Residue replacements in a minibinder against a DUF7669 domain-containing protein

Two neighbouring histidines mark the site studied here, a loop of a DUF7669 domain-containing protein from Actinomycetes. Their rings are flat, aromatic and polar, and the loop around them mixes small alanines with a proline, a tyrosine and an aspartate. All the structures and binding outcomes below are computed; none has been measured.

Target sequence: MTARDDILAAANRLANRSSDRTFTLAEVITDVRRSGRRYAESTIRTHVTSRMCANAPNHHAVTYDDLYSLGDGRYRLNRES

Starting minibinder sequence: MTHEELVERKIRLNVIEARRFAEVNGEPPLTPELAASYRATVEEEAKEVSDDQLRKSIATTHRKAKGVGVPPEELAQ

A model of the two together, with the target as the first chain:
């Protein structure tokens, strides 16, 4: 299980509990922690805001397009991921 | 493609995407110093990354770069 896998699972749970299927970074951190994973907050932050974000540039060797930033601190799942 | 060729392509695409993103958003252009740090980051991280992961990441970054408006001739390098 990778950080990406755990964060994606958290994002899916949060989207399913939200009427507009959106969530924040803080909600992801809380949900990942509640599931018993102990990633550093900065690790979750860089994944959500960059490594996994379809509409944000990033400079990492491995990148994904799982999430989409709505521009107000909220995210959604990218439908194509 | 060799591992080194995949790494080089990923670096190039990361830089191209970031430059175009800055243009579209009215942000300062990517400096040569920041581009050099992108290269160093990819080179270091790639030591623990498989060729298959790099190929998938390259495909993802190609889509992102195209989506932000990088012209096809620039993507083809």
């Amino acid at each position: 299980m990778t950080a990406r896998d755990d964060i994606l699972a958290a994002a899916n749970r949060l989207a399913n509990r939200s009427s507009d299927r959106t969530f924040t970074l803080a909600e992801v951190i809380t949900d990942v922690r509640r599931s018993g994973r102990r990633y550093a907050e900065s690790t979750i932050r860089t994944h959500v805001t960059s490594r996994m974000c379809a509409n944000a540039p990033n400079h990492h060797a491995v990148t994904y397009d799982d999430l989409y930033s709505l521009g107000d601190g909220r995210y959604r799942l990218n439908r194509e991921s | 493609m060799t591992h080194e060729e995949l790494v080089e392509r990923k670096i190039r695409l990361n830089v191209i995407e970031a430059r175009r993103f800055a243009e579209v958003n009215g942000e300062p252009p990517l400096t040569p110093e920041l581009a050099a740090s992108y290269r160093a980051t990819v080179e270091e991280e790639a030591k623990e990354v498989s060729d298959d992961q790099l190929r998938k990441s390259i495909a993802t970054t190609h889509r992102k770069a195209k989506g932000v408006g990088v012209p096809p001739e620039e993507l083809a390098q």

The site runs from Cys53 to Asp65 of the target, with Arg79 nearby. In the starting model, binder helix 1 lies along Pro57 to Ala61, helix 2 covers the histidines and Ala61, and helix 3 reaches both ends of the loop. Each step below is compared with the baseline, the best-scoring design up to that point.

The first step puts arginine in place of Lys10, on binder helix 1. It scores far below the baseline, which stays unchanged. Lys10 hydrogen-bonds to the backbone of target His60 and packs against target Ala61; with arginine, the model finds no reliable placement on the target. Both side chains are positive, so charge alone is probably not enough here, and arginine's bulkier head may fit poorly.

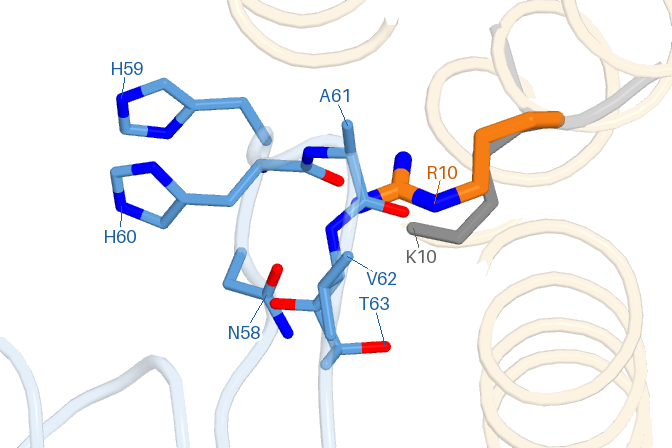
Arginine in place of Lys10 (orange; old lysine gray), laid onto the earlier design's pose, with target residues Asn58 to Thr63 in blue. Here and below, any dashes link polar atoms that lie close in one sampled model; the discussion ignores those that don't recur across predictions.

Next, tryptophan in place of Tyr38 is combined with aspartate in place of Glu45, both on helix 2. The pair scores above the baseline and becomes the new one. Trp38 still packs on target His59. Asp45 gives up the salt bridge that Glu45 made with target Arg51, but keeps hydrogen bonds to the His60 side chain and the Ala61 backbone. Nearby, binder Thr41 and Val42 now pack on His60. A larger aromatic ring and a shorter acid may both suit the histidines, but this step cannot divide the credit.

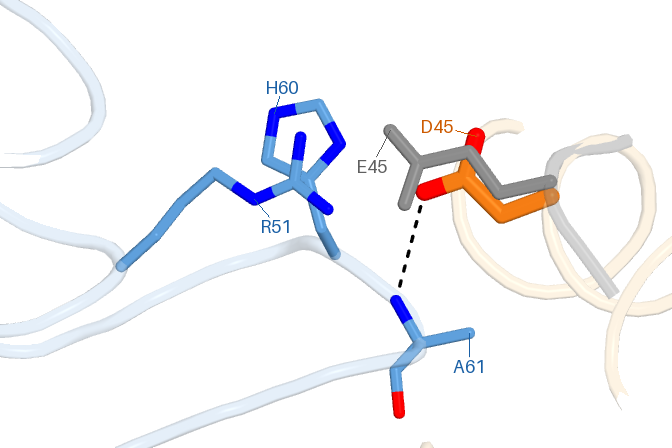
Aspartate in place of Glu45, with target residues Arg51, His60 and Ala61.

Another helix 2 replacement is lysine in place of Ala46. Predicted affinity decreases sharply, and the baseline stands. Ala46 only grazes target Ala61, and the lysine variant has no dependable pose. A likely reason is size: a long, charged chain is hard to fit where two small alanines meet.

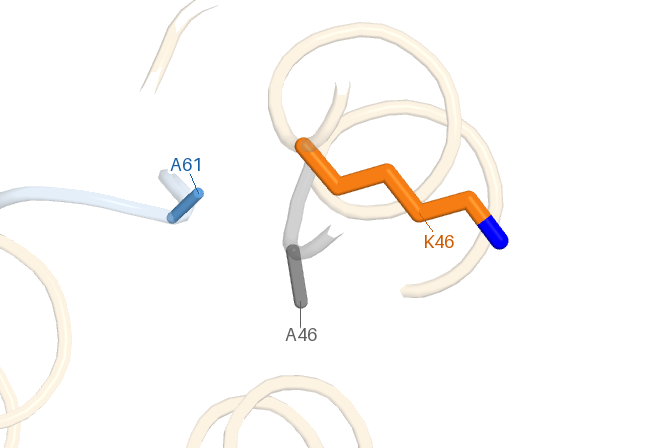
Lysine in place of Ala46, with target residue Ala61.

Position 10 is revisited with asparagine in place of Lys10. This also scores far below the baseline, so lysine is kept. In the current baseline, Lys10 hydrogen-bonds to the backbone of target His60 and Ala61 and to the Thr63 side chain, while packing on Ala61. Asparagine is polar but shorter and uncharged, so it probably cannot replace that reach. The model gives it no trustworthy position.

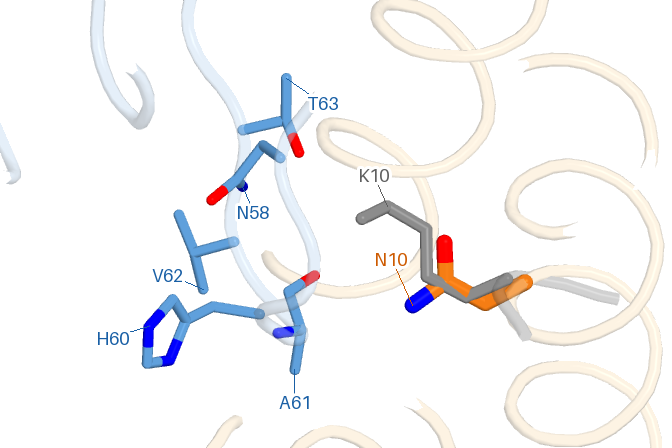
Asparagine in place of Lys10, laid onto the earlier design's pose, with target residues Asn58 and His60 to Thr63.

Leucine in place of Phe21 on helix 1 is then paired with glutamine in place of Lys64 on helix 3. Together they score far below the baseline, which is retained. Phe21 packs on target Asn55, Ala56 and Pro57; Lys64 hydrogen-bonds to the backbone of Cys53 and Ala56 and packs on Ala54 and Thr63. The variant's placement is too uncertain to read. Glutamine's lost charge and shorter chain may matter, but the two replacements are not separated.

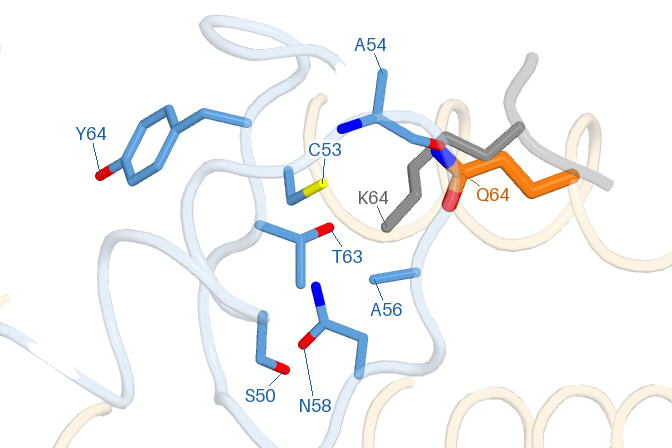
Glutamine in place of Lys64, with target residues including Cys53, Ala54, Ala56 and Thr63.

Methionine in place of Phe21 is tried alone. It scores below the baseline, by less than the steps that lose their pose, and is not carried forward. Met21 packs on the same target residues as Phe21 did: Asn55, Ala56 and Pro57. The contacts therefore do not explain the drop.

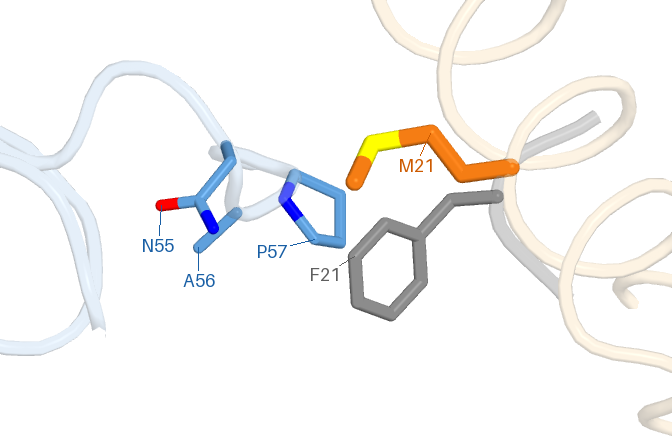
Methionine in place of Phe21, with target residues Asn55, Ala56 and Pro57.

On helix 3, isoleucine takes the place of Thr60. Predicted affinity increases, and the isoleucine design becomes the baseline. The contact partners are unchanged: target Thr63, Tyr64 and Asp65. Isoleucine is larger and wholly nonpolar, so it probably buries more greasy surface against the same neighbours, the tyrosine ring among them.

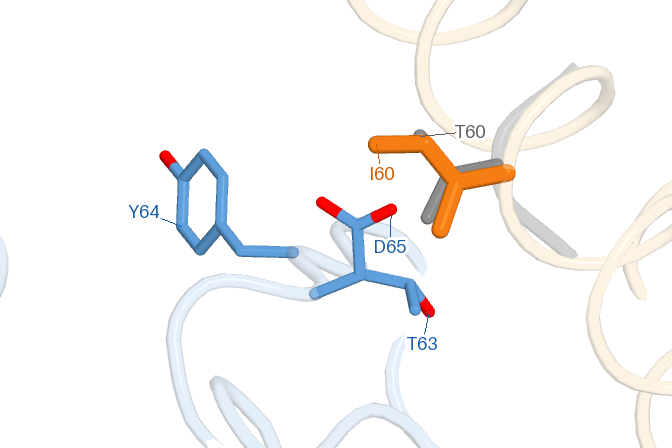
Isoleucine in place of Thr60, with target residues Thr63, Tyr64 and Asp65.

Glutamate in place of Asp45 restores the original helix 2 residue while leaving Trp38 alone. The variant scores below the baseline, and Asp45 remains. Glu45 regains its salt bridge with target Arg51 and keeps its hydrogen bonds to His60 and the Ala61 backbone. Elsewhere, binder Asn14 loses its hydrogen bond to the Asn58 backbone and Thr41 its packing on His60. The shorter acid seems to suit its surroundings better, even at the cost of an ionic pair. This isolates a benefit of aspartate when Trp38 is present.

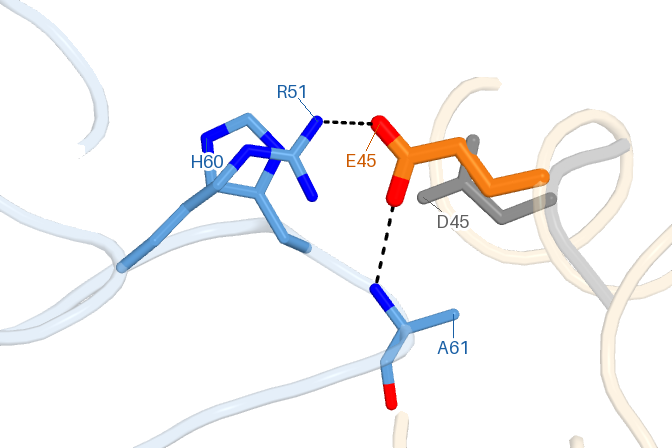
Glutamate in place of Asp45, with target residues Arg51, His60 and Ala61.

Two helix 3 residues change together: glutamate in place of Leu54 and leucine in place of Arg63. The result falls far short of the baseline, which is unchanged. Leu54 has only marginal contact with target Ala61, whereas Arg63 forms a salt bridge with target Asp65. Leucine cannot make that ionic pair, which may contribute to the loss of a credible pose, though the glutamate could be equally responsible.

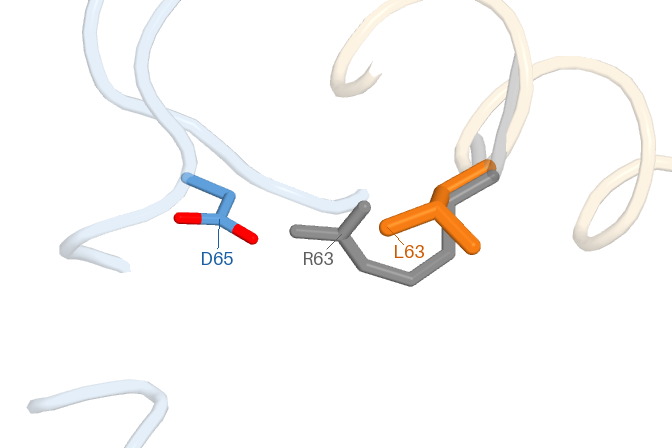
Leucine in place of Arg63, laid onto the earlier design's pose, with target residue Asp65.

Helix 1 next receives aspartate in place of Asn14 and leucine in place of Phe21. This pair, too, scores far below the baseline and is dropped. Asn14 hydrogen-bonds to the backbone of target Asn58 and His60, and Phe21 packs on Pro57. No firm pose survives. Aspartate brings a negative charge and loses the amide's versatility in hydrogen bonding, a possible but unisolated cause.

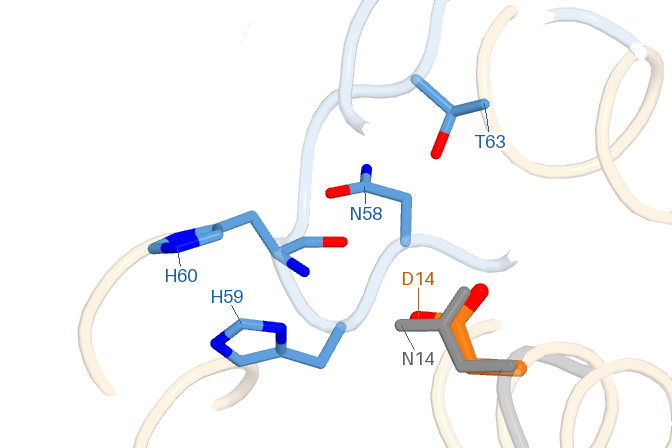
Aspartate in place of Asn14, laid onto the earlier design's pose, with target residues Asn58, His59, His60 and Thr63.

Tyrosine in place of Phe21 accompanies leucine in place of Ser57 on helix 3. Predicted affinity is much lower than the baseline's, so neither is adopted. Ser57 hydrogen-bonds to the backbone of target Ala61 and Thr63 and packs on Val62. Leucine's side chain cannot hydrogen-bond and is bulkier, which may help explain why the model cannot place the variant. The tyrosine's share remains unknown.

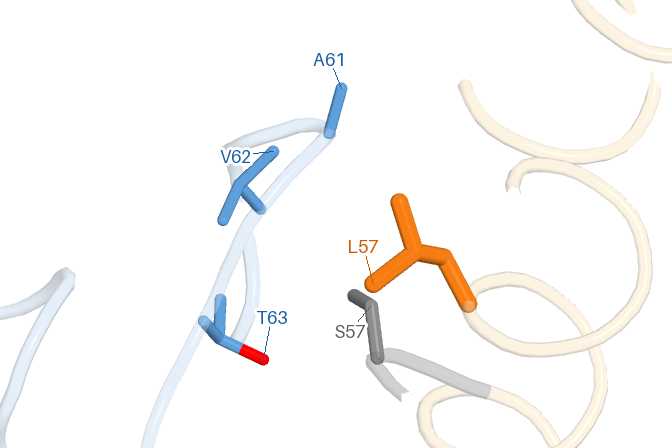
Leucine in place of Ser57, with target residues Ala61, Val62 and Thr63.

Tyrosine in place of Glu17, on helix 1, is a single replacement. It scores far below the baseline, and Glu17 stays. Glu17 makes only light contact with target Ala56, Pro57 and Asn58, so few contacts are at stake. The tyrosine variant lacks a reliable pose, perhaps because a large ring crowds this spot.

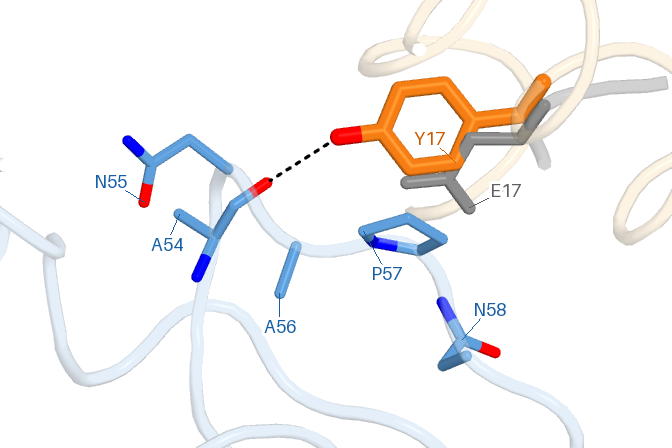
Tyrosine in place of Glu17, with target residues Ala54 to Asn58.

Isoleucine enters twice, in place of Val49 in the loop before helix 3 and in place of Lys64 on that helix. The double variant scores far below the baseline and is set aside. Val49 packs on target Val62; Lys64 hydrogen-bonds to the backbone of Cys53 and Ala56. Isoleucine at 64 has neither charge nor hydrogen-bonding ability, a plausible weakness, but the change at 49 is not tested separately. Again the pose is unreliable.

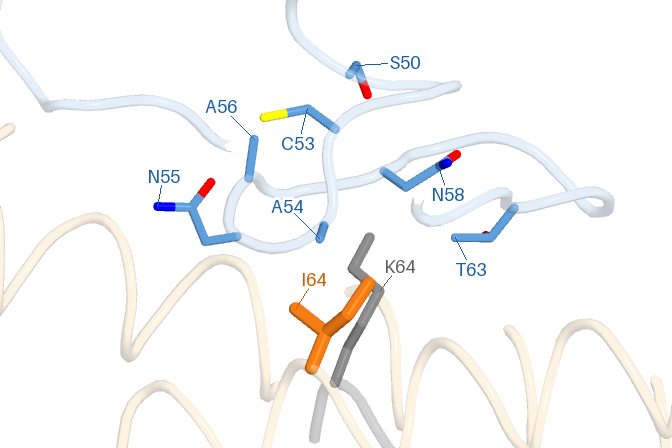
Isoleucine in place of Lys64, with target residues including Cys53, Ala54, Ala56 and Thr63.

Serine in place of Glu17 is joined by glycine in place of Ser57. Far below the baseline is where this pair scores, and the baseline persists. Here the contacts can be read: Ser17 holds no steady contact with the target, and Gly57 merely brushes Thr63. Without a side chain, glycine cannot supply the hydrogen bonds Ser57 made to the Ala61 and Thr63 backbone, which probably hurts, although Ser17 may also contribute.

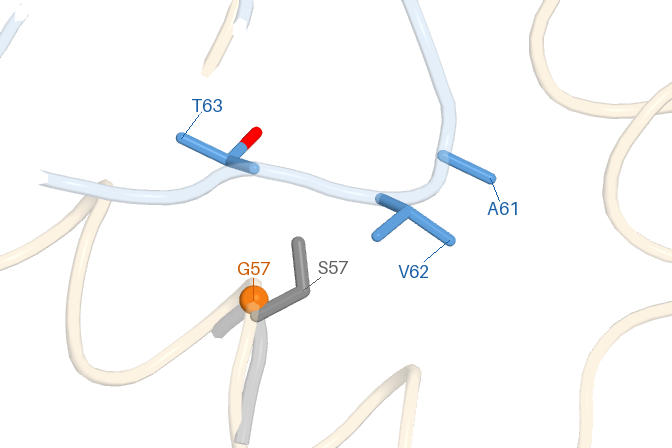
Glycine in place of Ser57, with target residues Ala61, Val62 and Thr63.

Arginine in place of Phe21 stands alone in the following step. It scores above the baseline and becomes the new one. Phe21 packed on target Pro57; Arg21 instead hydrogen-bonds to the backbone of Ala54 and Asn55 and packs on Asn55 and Ala56. The change has costs: binder Ala18 no longer packs on Pro57, and Ser57 loses its hydrogen bond to the Ala61 backbone. The new polar contacts probably outweigh them.

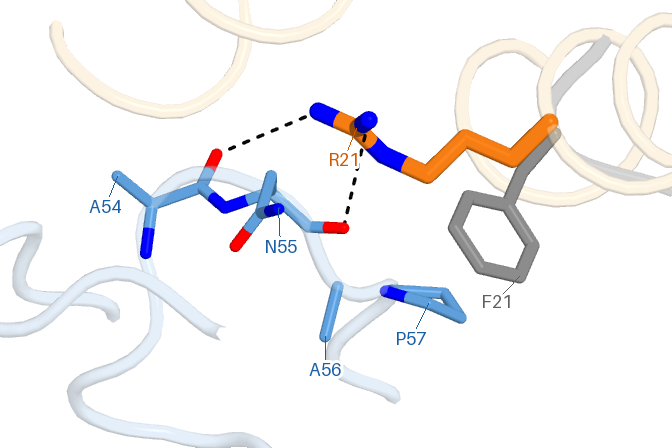
Arginine in place of Phe21, with target residues Ala54, Asn55, Ala56 and Pro57.

The same position then takes lysine in place of Arg21. Predicted affinity decreases by a large margin, and arginine is retained. Lysine keeps the positive charge, yet the variant has no convincing pose. Arginine's broader head can hydrogen-bond with several partners at once, which probably matters more here than charge alone.

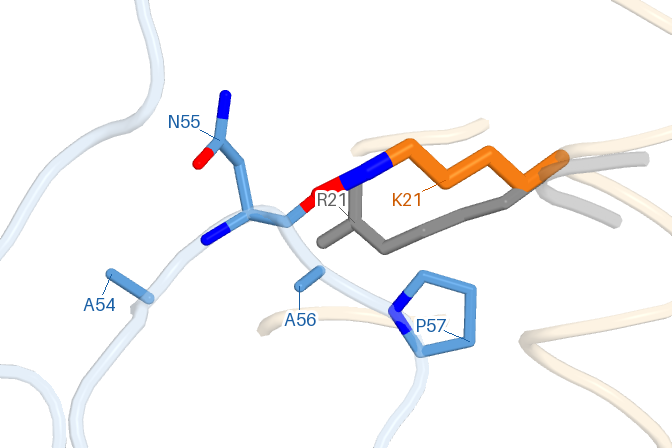
Lysine in place of Arg21, with target residues Ala54, Asn55, Ala56 and Pro57.

Tyrosine in place of Asp45 returns to helix 2. It scores far below the baseline, so Asp45 is kept. The aspartate hydrogen-bonds to the target's His60 side chain and Ala61 backbone and packs on both residues. Tyrosine is bulky and lacks the negative charge, a likely reason that the model fails to settle on a pose.

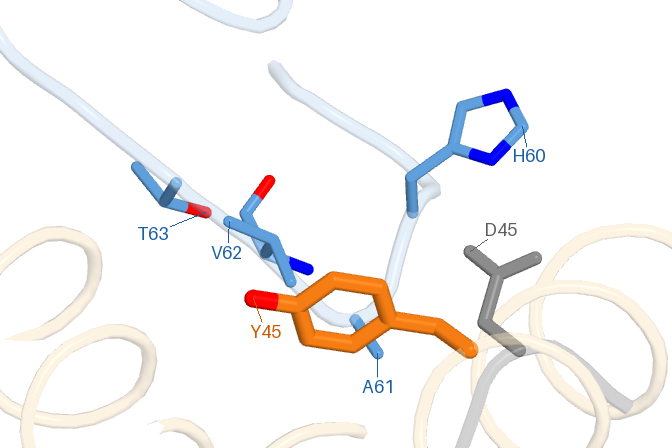
Tyrosine in place of Asp45, laid onto the earlier design's pose, with target residues His60 to Thr63.

The overall best is therefore the baseline carrying Trp38, Asp45, Ile60 and Arg21. It scores far above the starting design, with a confident predicted interface.

Final minibinder sequence: MTHEELVERKIRLNVIEARRRAEVNGEPPLTPELAASWRATVEEDAKEVSDDQLRKSIAITHRKAKGVGVPPEELAQ

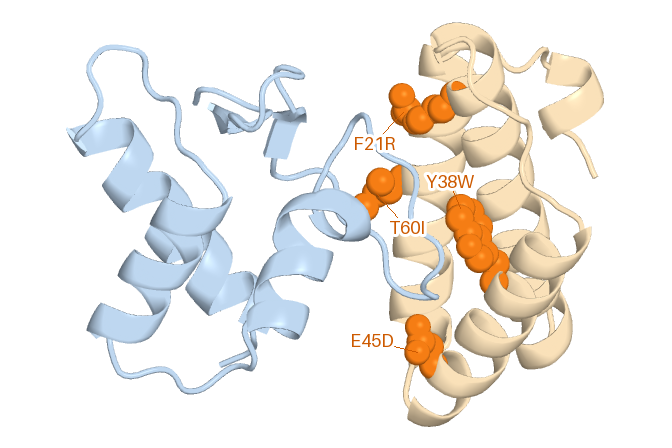
The whole final complex, with the target pale blue, the binder pale orange and the side chains that differ from the start shown as orange spheres.

For this target, the predictions favor a binder that reads the loop's backbone with well-sized polar side chains and covers its greasy patches. On helix 1, they favor lysine at 10, where neither arginine nor asparagine substitutes, and arginine at 21, where lysine fails and methionine is worse than phenylalanine. Asparagine at 14 makes useful-looking backbone contacts, but its only replacement came with another. On helix 2, a short acid at 45 suits His60 and Ala61 better than glutamate or tyrosine. Tryptophan at 38 fits against His59, though its own contribution is untested. Position 46 should stay small, as lysine there is heavily penalized.

On helix 3, isoleucine at 60 is favored beside Thr63, Tyr64 and Asp65. Serine at 57, arginine at 63 and lysine at 64 are best kept: every variant that changes them scores far lower, but always alongside a second replacement. Arg63 pairs with Asp65 yet also sits near the like-charged Arg79, a possible remaining weakness. The main things to avoid are bulk at 17 and 46, and the assumption that matching charge is enough, since swapping lysine and arginine fails at both 10 and 21.